The binder covered a surface made of an N-terminal strand and a neighbouring helix on its target, a DUF4258 domain-containing protein from Cyanophyceae. It was a 117-residue nanobody, numbered here sequentially rather than by an antibody scheme. All structures and outcomes were computed, not measured, and real binding may differ.

Target sequence: MENFRYQLTEHASEQVSKRNIQLEWIEQVLQSPIKTKPDDKDPELRAAYGVIPEKDDRILRVVYNFTVEPWKIVTAHFDRNATSKHKRGLL

Starting nanobody: QLQLVESGGGLVQAGGSLRLSCTASGSGDNMGWFRQGPGKEREFVASIDVATGTAYYVDSVKGRFTISRDNAKNTLYLQMNSLKSEDTAVYYCAAFVLRGLILSVHWGKGTRVTVSS

Structure prediction before any mutation:
Amino acid sequence: MENFRYQLTEHASEQVSKRNIQLEWIEQVLQSPIKTKPDDKDPELRAAYGVIPEKDDRILRVVYNFTVEPWKIVTAHFDRNATSKHKRGLL
Amino acid sequence: QLQLVESGGGLVQAGGSLRLSCTASGSGDNMGWFRQGPGKEREFVASIDVATGTAYYVDSVKGRFTISRDNAKNTLYLQMNSLKSEDTAVYYCAAFVLRGLILSVHWGKGTRVTVSS
């Protein structure tokens, strides 16, 4: 089992705290995403989408910069549109 | 480096109970248990927010498993009751540490639980 490190932007840290996002959810999404996509505007960024079973299978969206080490987490939030699409088989 | 050592695994009959322990050399902000069954990917089982004591569980273990922590001993527990064959797995302790803006994830080596019918 491998130990991992990530860095957070100040914004991502605020999102995690304000939205009560558990740190293990970030790890789960980054290590086992159901979908990743490049950011439309910033080529250094990707969005990872992952299912959080302990939150009724809601989709957590994590945006990160993959061009630096450790990866830098830019935002994290539960995505209502992605959750709806996932439930309909469209994500 | 944060070290995690699991113990308490073993062979148990279906319907039985086991208590897993994870002794840590320090504390995480979140701590939890994950498991990997034969031929399966590692899955979340339970976690606890160390500051608030709030616990989270995957649906398949709710009402049967209880996560807890002894702050004085830096020991995380998983009480597993009403065990089923599908609970057979290697159970891993994990700690999630946020210091400033660095999130570090630490894993134990695991303890095996086998549930026989």
């Amino acid at each position: 089992m491998e130990n991992f490190r990530y860095q957070l932007t100040e914004h991502a840290s605020e999102q995690v705290s304000k939205r009560n996002i558990q740190l293990e959810w970030i790890e789960q999404v980054l290590q086992s995403p159901i979908k990743t996509k490049p950011d439309d505007k910033d080529p250094e960024l990707r969005a990872a989408y992952g299912v959080i079973p302990e939150k009724d299978d809601r989709i957590l969206r994590v945006v990160y910069n993959f061009t630096v080490e450790p990866w830098k987490i830019v935002t994290a939030h539960f995505d209502r549109n992605a959750t709806s699409k996932h439930k309909r088989g469209l994500l | 480096q944060l070290q995690l050592v699991e113990s308490g695994g073993g062979l148990v009959q279906a319907g039985g109970s086991l208590r897993l322990s994870c002794t840590a050399s320090g504390s995480g902000d979140n701590m939890g248990w994950f498991r990997q069954g034969p031929g399966k990917e590692r899955e979340f089982v339970a976690s606890i927010d160390v500051a608030t004591g709030t616990a989270y569980y995957v649906d398949s273990v709710k009402g049967r498993f209880t996560i807890s922590r002894d702050n004085a001993k830096n020991t995380l527990y998983l009480q597993m009751n009403s065990l089923k064959s599908e609970d057979t797995a290697v159970y891993y302790c994990a700690a999630f540490v946020l210091r400033g803006l660095i999130l570090s994830v630490h894993w134990g080596k695991g303890t095996r639980v086998t549930v026989s019918s």

In the starting model, the binder's CDR3 loop paired its backbone with target F4, Y6 and L8, while CDR1 and framework residues met the helical region from target Q22 to Q28. Each step was compared with the parent sequence, the best design up to that point.

In step 1, the predicted binding call for L103E was a large loss. Binder L103, in CDR3, had made a backbone hydrogen bond with target Y6 and nestled against Y6, L23 and I26. The variant could not be placed reliably, probably because this hydrophobic patch would bury the glutamate's charge.

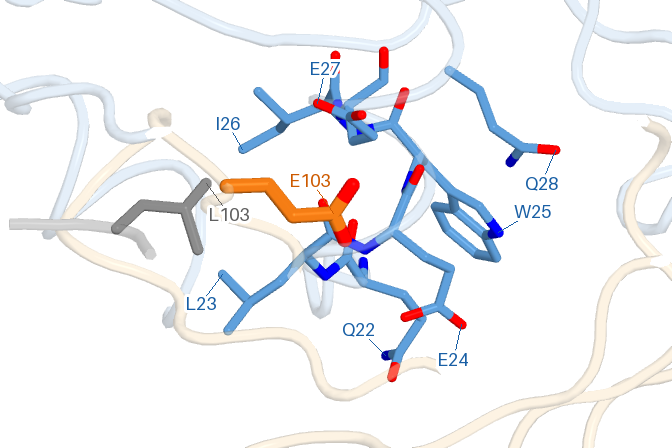
L103E overlaid on the parent pose near target L23 and I26, with the old side chain gray, the new one orange and target residues blue. Dashes in these pictures mark polar contacts in a single prediction; the text follows the consensus of the predictions, so the two can differ.

Step 2 assessed N30S, whose modelled binding was weaker than the parent's. Binder N30, in CDR1, had hydrogen-bonded to target Q22 and E24 and rested against E24. Serine kept only the bond to E24, suggesting that it was too short to bridge both residues.

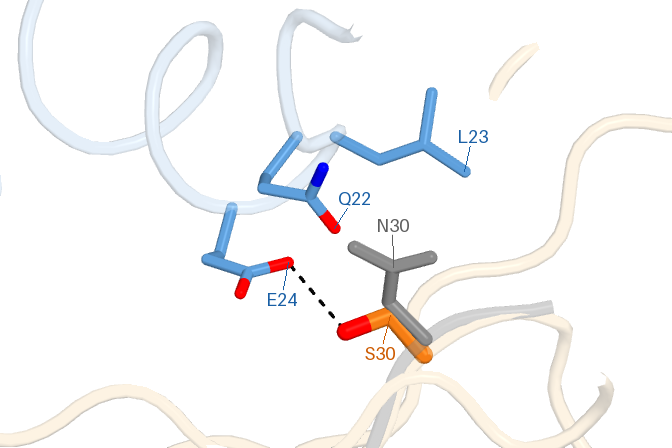
N30S beside target Q22, L23 and E24.

In step 3, L101G with I102L was a large setback in predicted binding. In CDR3, L101 had touched target L8 and E10 and paired with the L8 backbone, while I102 lay against target Q7. No dependable complex emerged. Glycine may have loosened the strand pairing, but the effects of the swaps were not separated.

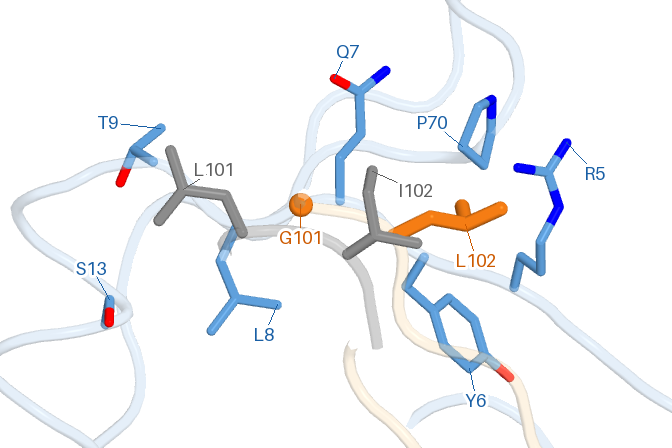
L101G and I102L overlaid on the parent pose along target R5 to T9.

For A55T with G100D, in step 4, computed affinity was higher. Neither position 55, beside CDR2, nor position 100, in CDR3, touched the target consistently before or after, and binder F44 lost its contact with target Q28. The contacts did not explain the gain, and neither swap could be credited alone. Both entered the parent sequence.

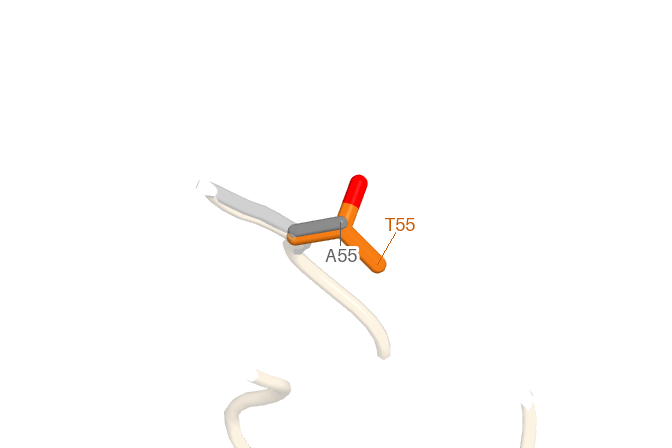
A55T, with no target residue near enough to draw.

With S104I, in step 5, the binder's predicted hold was weaker. This CDR3 serine had only grazed target F4 and R5, whereas isoleucine leaned on R5. Binder F44 gained contacts with target E24 and Q28, and target N3 hydrogen-bonded to binder H106 in place of the W107 backbone. That exchange may have been costly, but the cause was unclear.

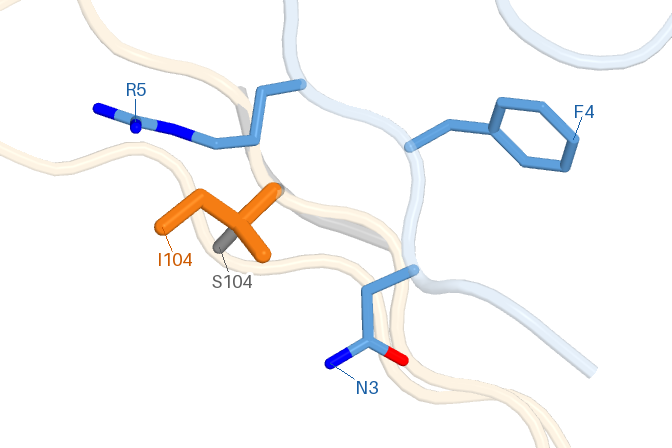
S104I beside target N3, F4 and R5.

In step 6, V105L yielded a binder expected to grip less firmly. The CDR3 leucine kept valine's backbone bond with target F4 and its contact with E27, and added side-chain contacts with F4 and Y6. Binder N30 reached target L23, while binder F34 parted from target Q28, so the extra bulk may have shifted the fit.

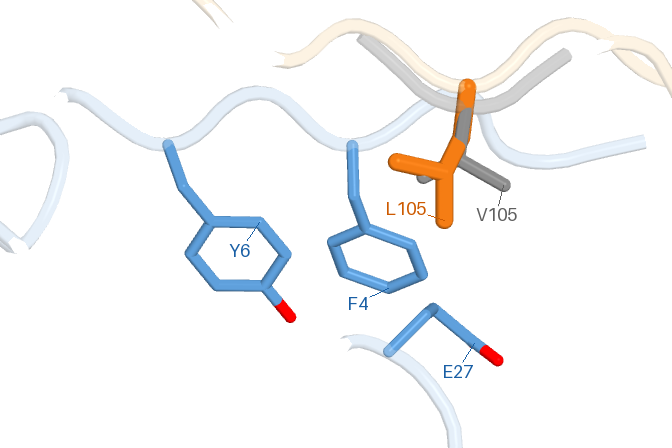
V105L beside target F4, Y6 and E27.

The computed verdict on L103W, in step 7, was a large loss of binding. Leucine had fitted against target Y6, L23 and I26, but the tryptophan variant had no trustworthy placement. Hydrophobicity alone seemed insufficient, with the indole ring probably too large for the space between strand and helix.

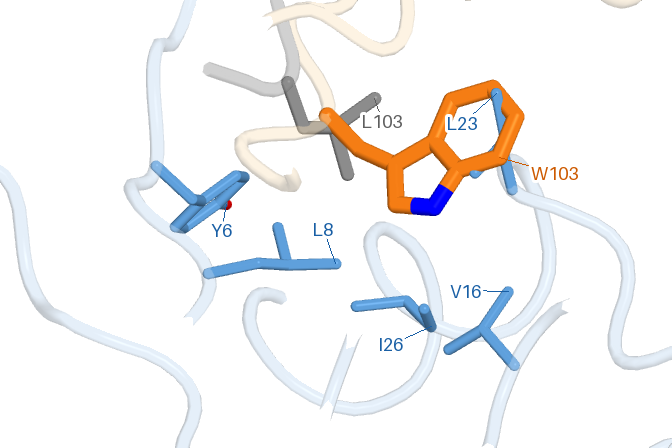
L103W overlaid on the parent pose among target Y6, L8, L23 and I26.

Step 8 examined N30V, and its predicted binding was far weaker. The CDR1 hydrogen bonds to target Q22 and E24 disappeared, and valine merely brushed L23 and E24, although binder F44 gained contact with target E24. Taken with the milder loss for serine, this suggested that position 30 depended on polar bonding.

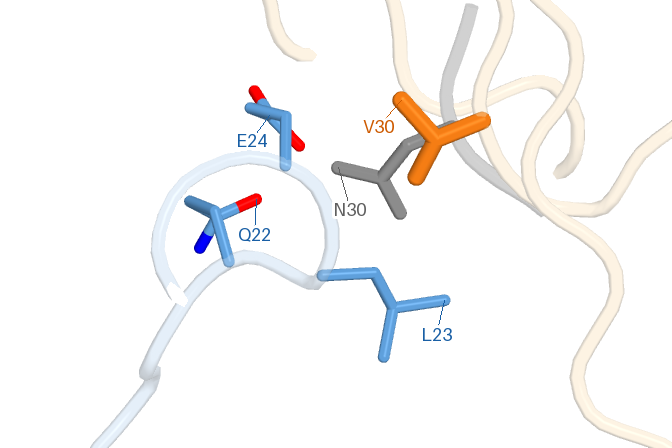
N30V beside target Q22, L23 and E24.

In terms of modelled binding, L101I in step 9 fell far behind the parent sequence. Isoleucine preserved the backbone bond with target L8 but lost leucine's contact with E10. Branching closer to the backbone may have suited this CDR3 site poorly, though the visible change was small for so large an effect.

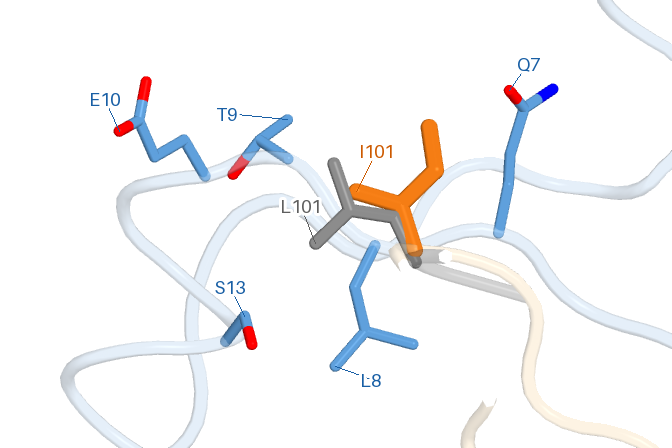
L101I near target L8, T9 and E10.

For F96G, in step 10, predicted affinity was much lower. Binder F96, at the start of CDR3, had lain across target L23, E24 and E27. The glycine variant gave no reliable binding arrangement, plausibly because removing the ring left a gap over the helix and made the loop more flexible.

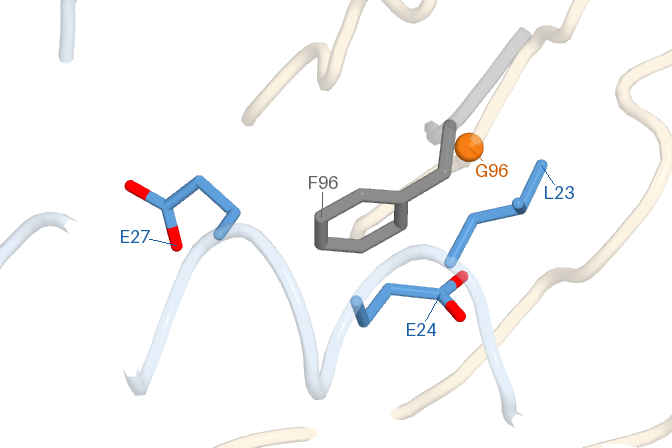
F96G beside target L23, E24 and E27.

With I102V, in step 11, the binder's computed hold was essentially unchanged. Isoleucine had contacted target Q7, while valine contacted R5. Both are beta-branched residues suited to strands, which may explain the tolerance at this CDR3 position. The parent sequence kept I102.

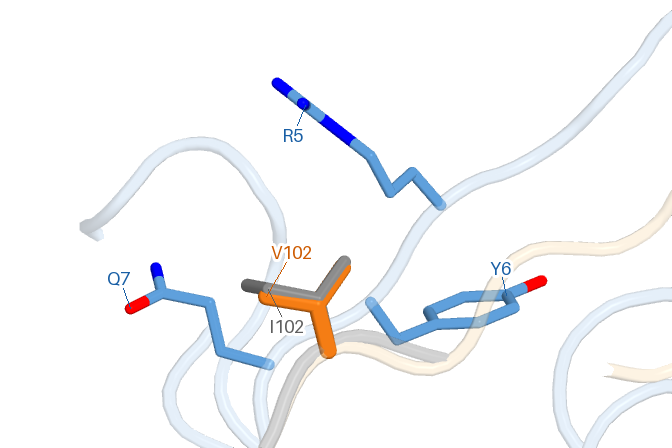
I102V beside target R5, Y6 and Q7.

In step 12, D49N produced a binder predicted to grip more firmly. The aspartate, in CDR2, had scarcely reached target Q22, whereas asparagine hydrogen-bonded to it. Binder N30 also gained contact with target L23. An amide can both donate and accept hydrogen bonds, which probably made it a better partner for glutamine. The swap was carried forward.

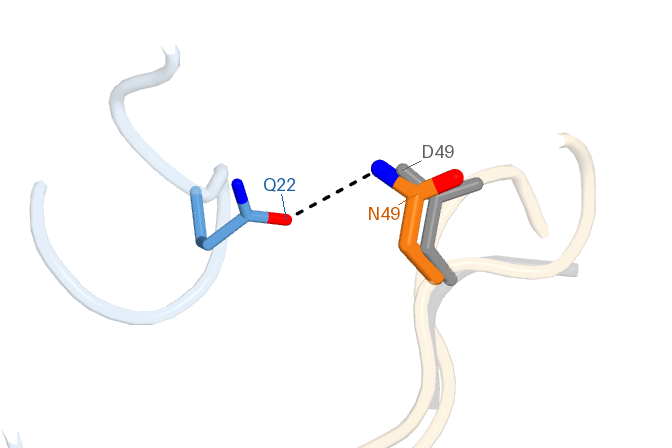
D49N beside target Q22.

The predicted binding call for G28A, in step 13, was a gain. Neither residue at this CDR1 position made lasting contact with the target, so the interface offered no explanation. Alanine may have steadied the loop by restricting its backbone. The swap joined the parent sequence.

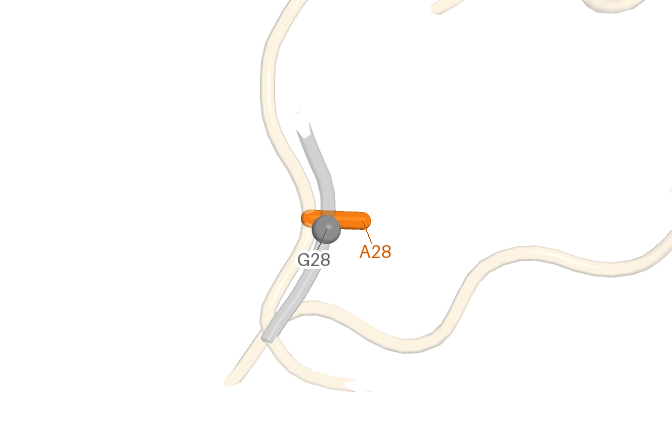
G28A, with no target residue near enough to draw.

Step 14 assessed F96E, whose expected binding was far weaker. The CDR3 phenylalanine had covered target L23, E24 and E27, and the variant could not be positioned with confidence. Glutamate removed the ring, as glycine had, and probably added repulsion from the acidic E24 and E27.

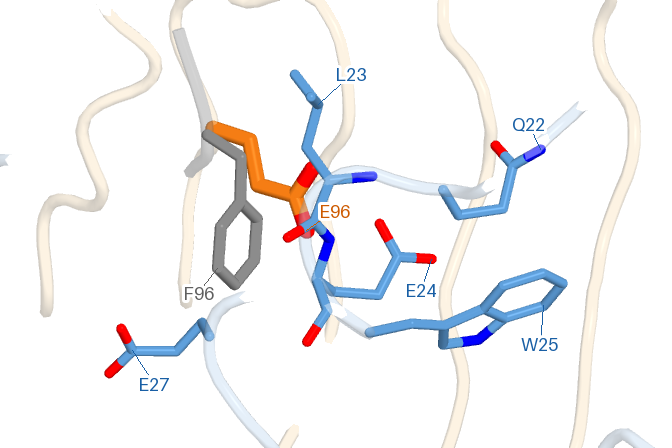
F96E overlaid on the parent pose near target L23, E24 and E27.

In step 15, L103W, repeated on the updated parent sequence, was a large setback in predicted binding. Leucine's fit against target Y6, L23 and I26 again gave way to an uncertain complex. The intervening swaps had apparently done nothing to accommodate the larger ring.

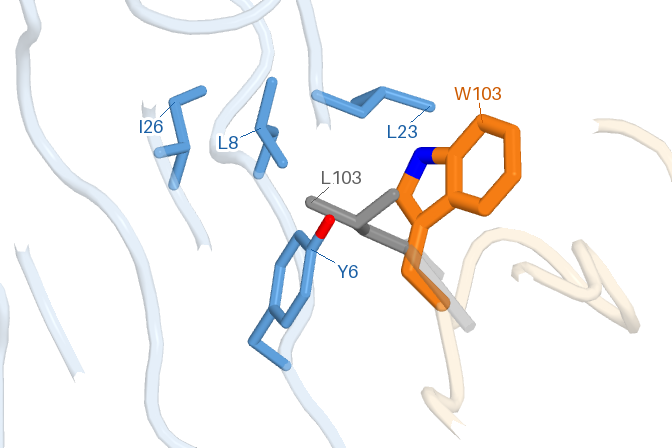
L103W among target Y6, L8, L23 and I26.

For D29N, in step 16, computed affinity was similar to the parent's. Either residue at this CDR1 position rested against target L23, although neighbouring binder N30 lost its own contact with L23. The charge seemed to matter little here, and the swap was not retained.

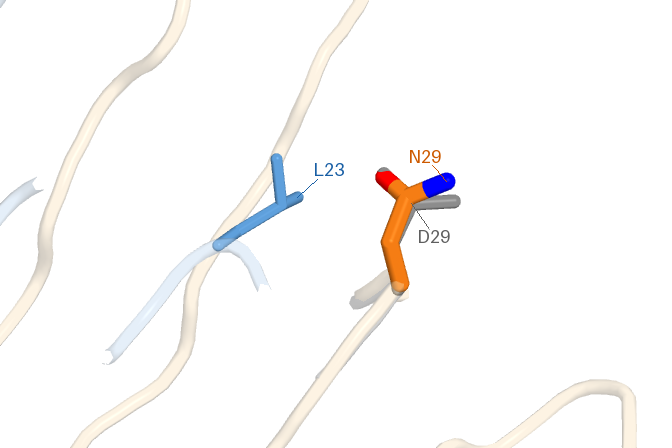
D29N beside target L23.

The best design overall carried G28A, D49N, A55T and G100D. It ranked far above the starting nanobody in predicted binding, and its interface was modelled with confidence.

Final nanobody: QLQLVESGGGLVQAGGSLRLSCTASGSADNMGWFRQGPGKEREFVASINVATGTTYYVDSVKGRFTISRDNAKNTLYLQMNSLKSEDTAVYYCAAFVLRDLILSVHWGKGTRVTVSS

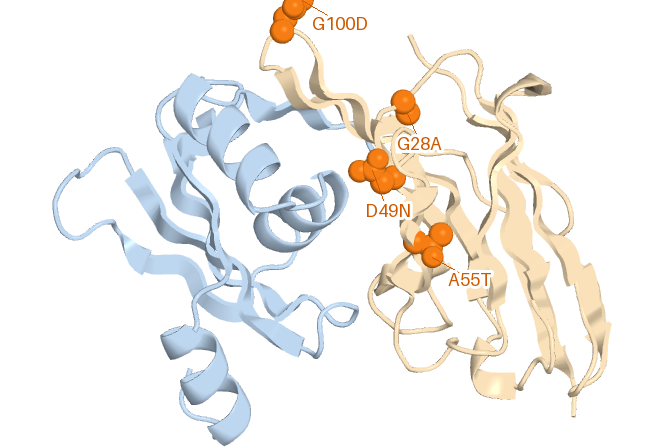
The final complex, with the target pale blue, the binder pale orange and side chains that differ from the start as orange spheres.

Overall, the predictions favored a binder whose CDR3 backbone paired with target F4, Y6 and L8 and whose side chains closely fitted the adjoining surface. That meant leucine at binder position 103 against target Y6, L23 and I26, leucine rather than isoleucine at 101, valine rather than leucine at 105, and phenylalanine at 96 across the target helix. Polar contacts were best served by asparagine at binder position 30, bonding to target Q22 and E24, and at 49, bonding to Q22. Away from direct contact, the predictions favored binder A28 and the T55 and D100 pair, while positions 29 and 102 tolerated conservative swaps. They disfavored negative charge at binder positions 96 and 103, glycine at 96, bulkier residues at 103 to 105, and loss of the amide at 30. Additional contacts alone did not ensure better predicted binding.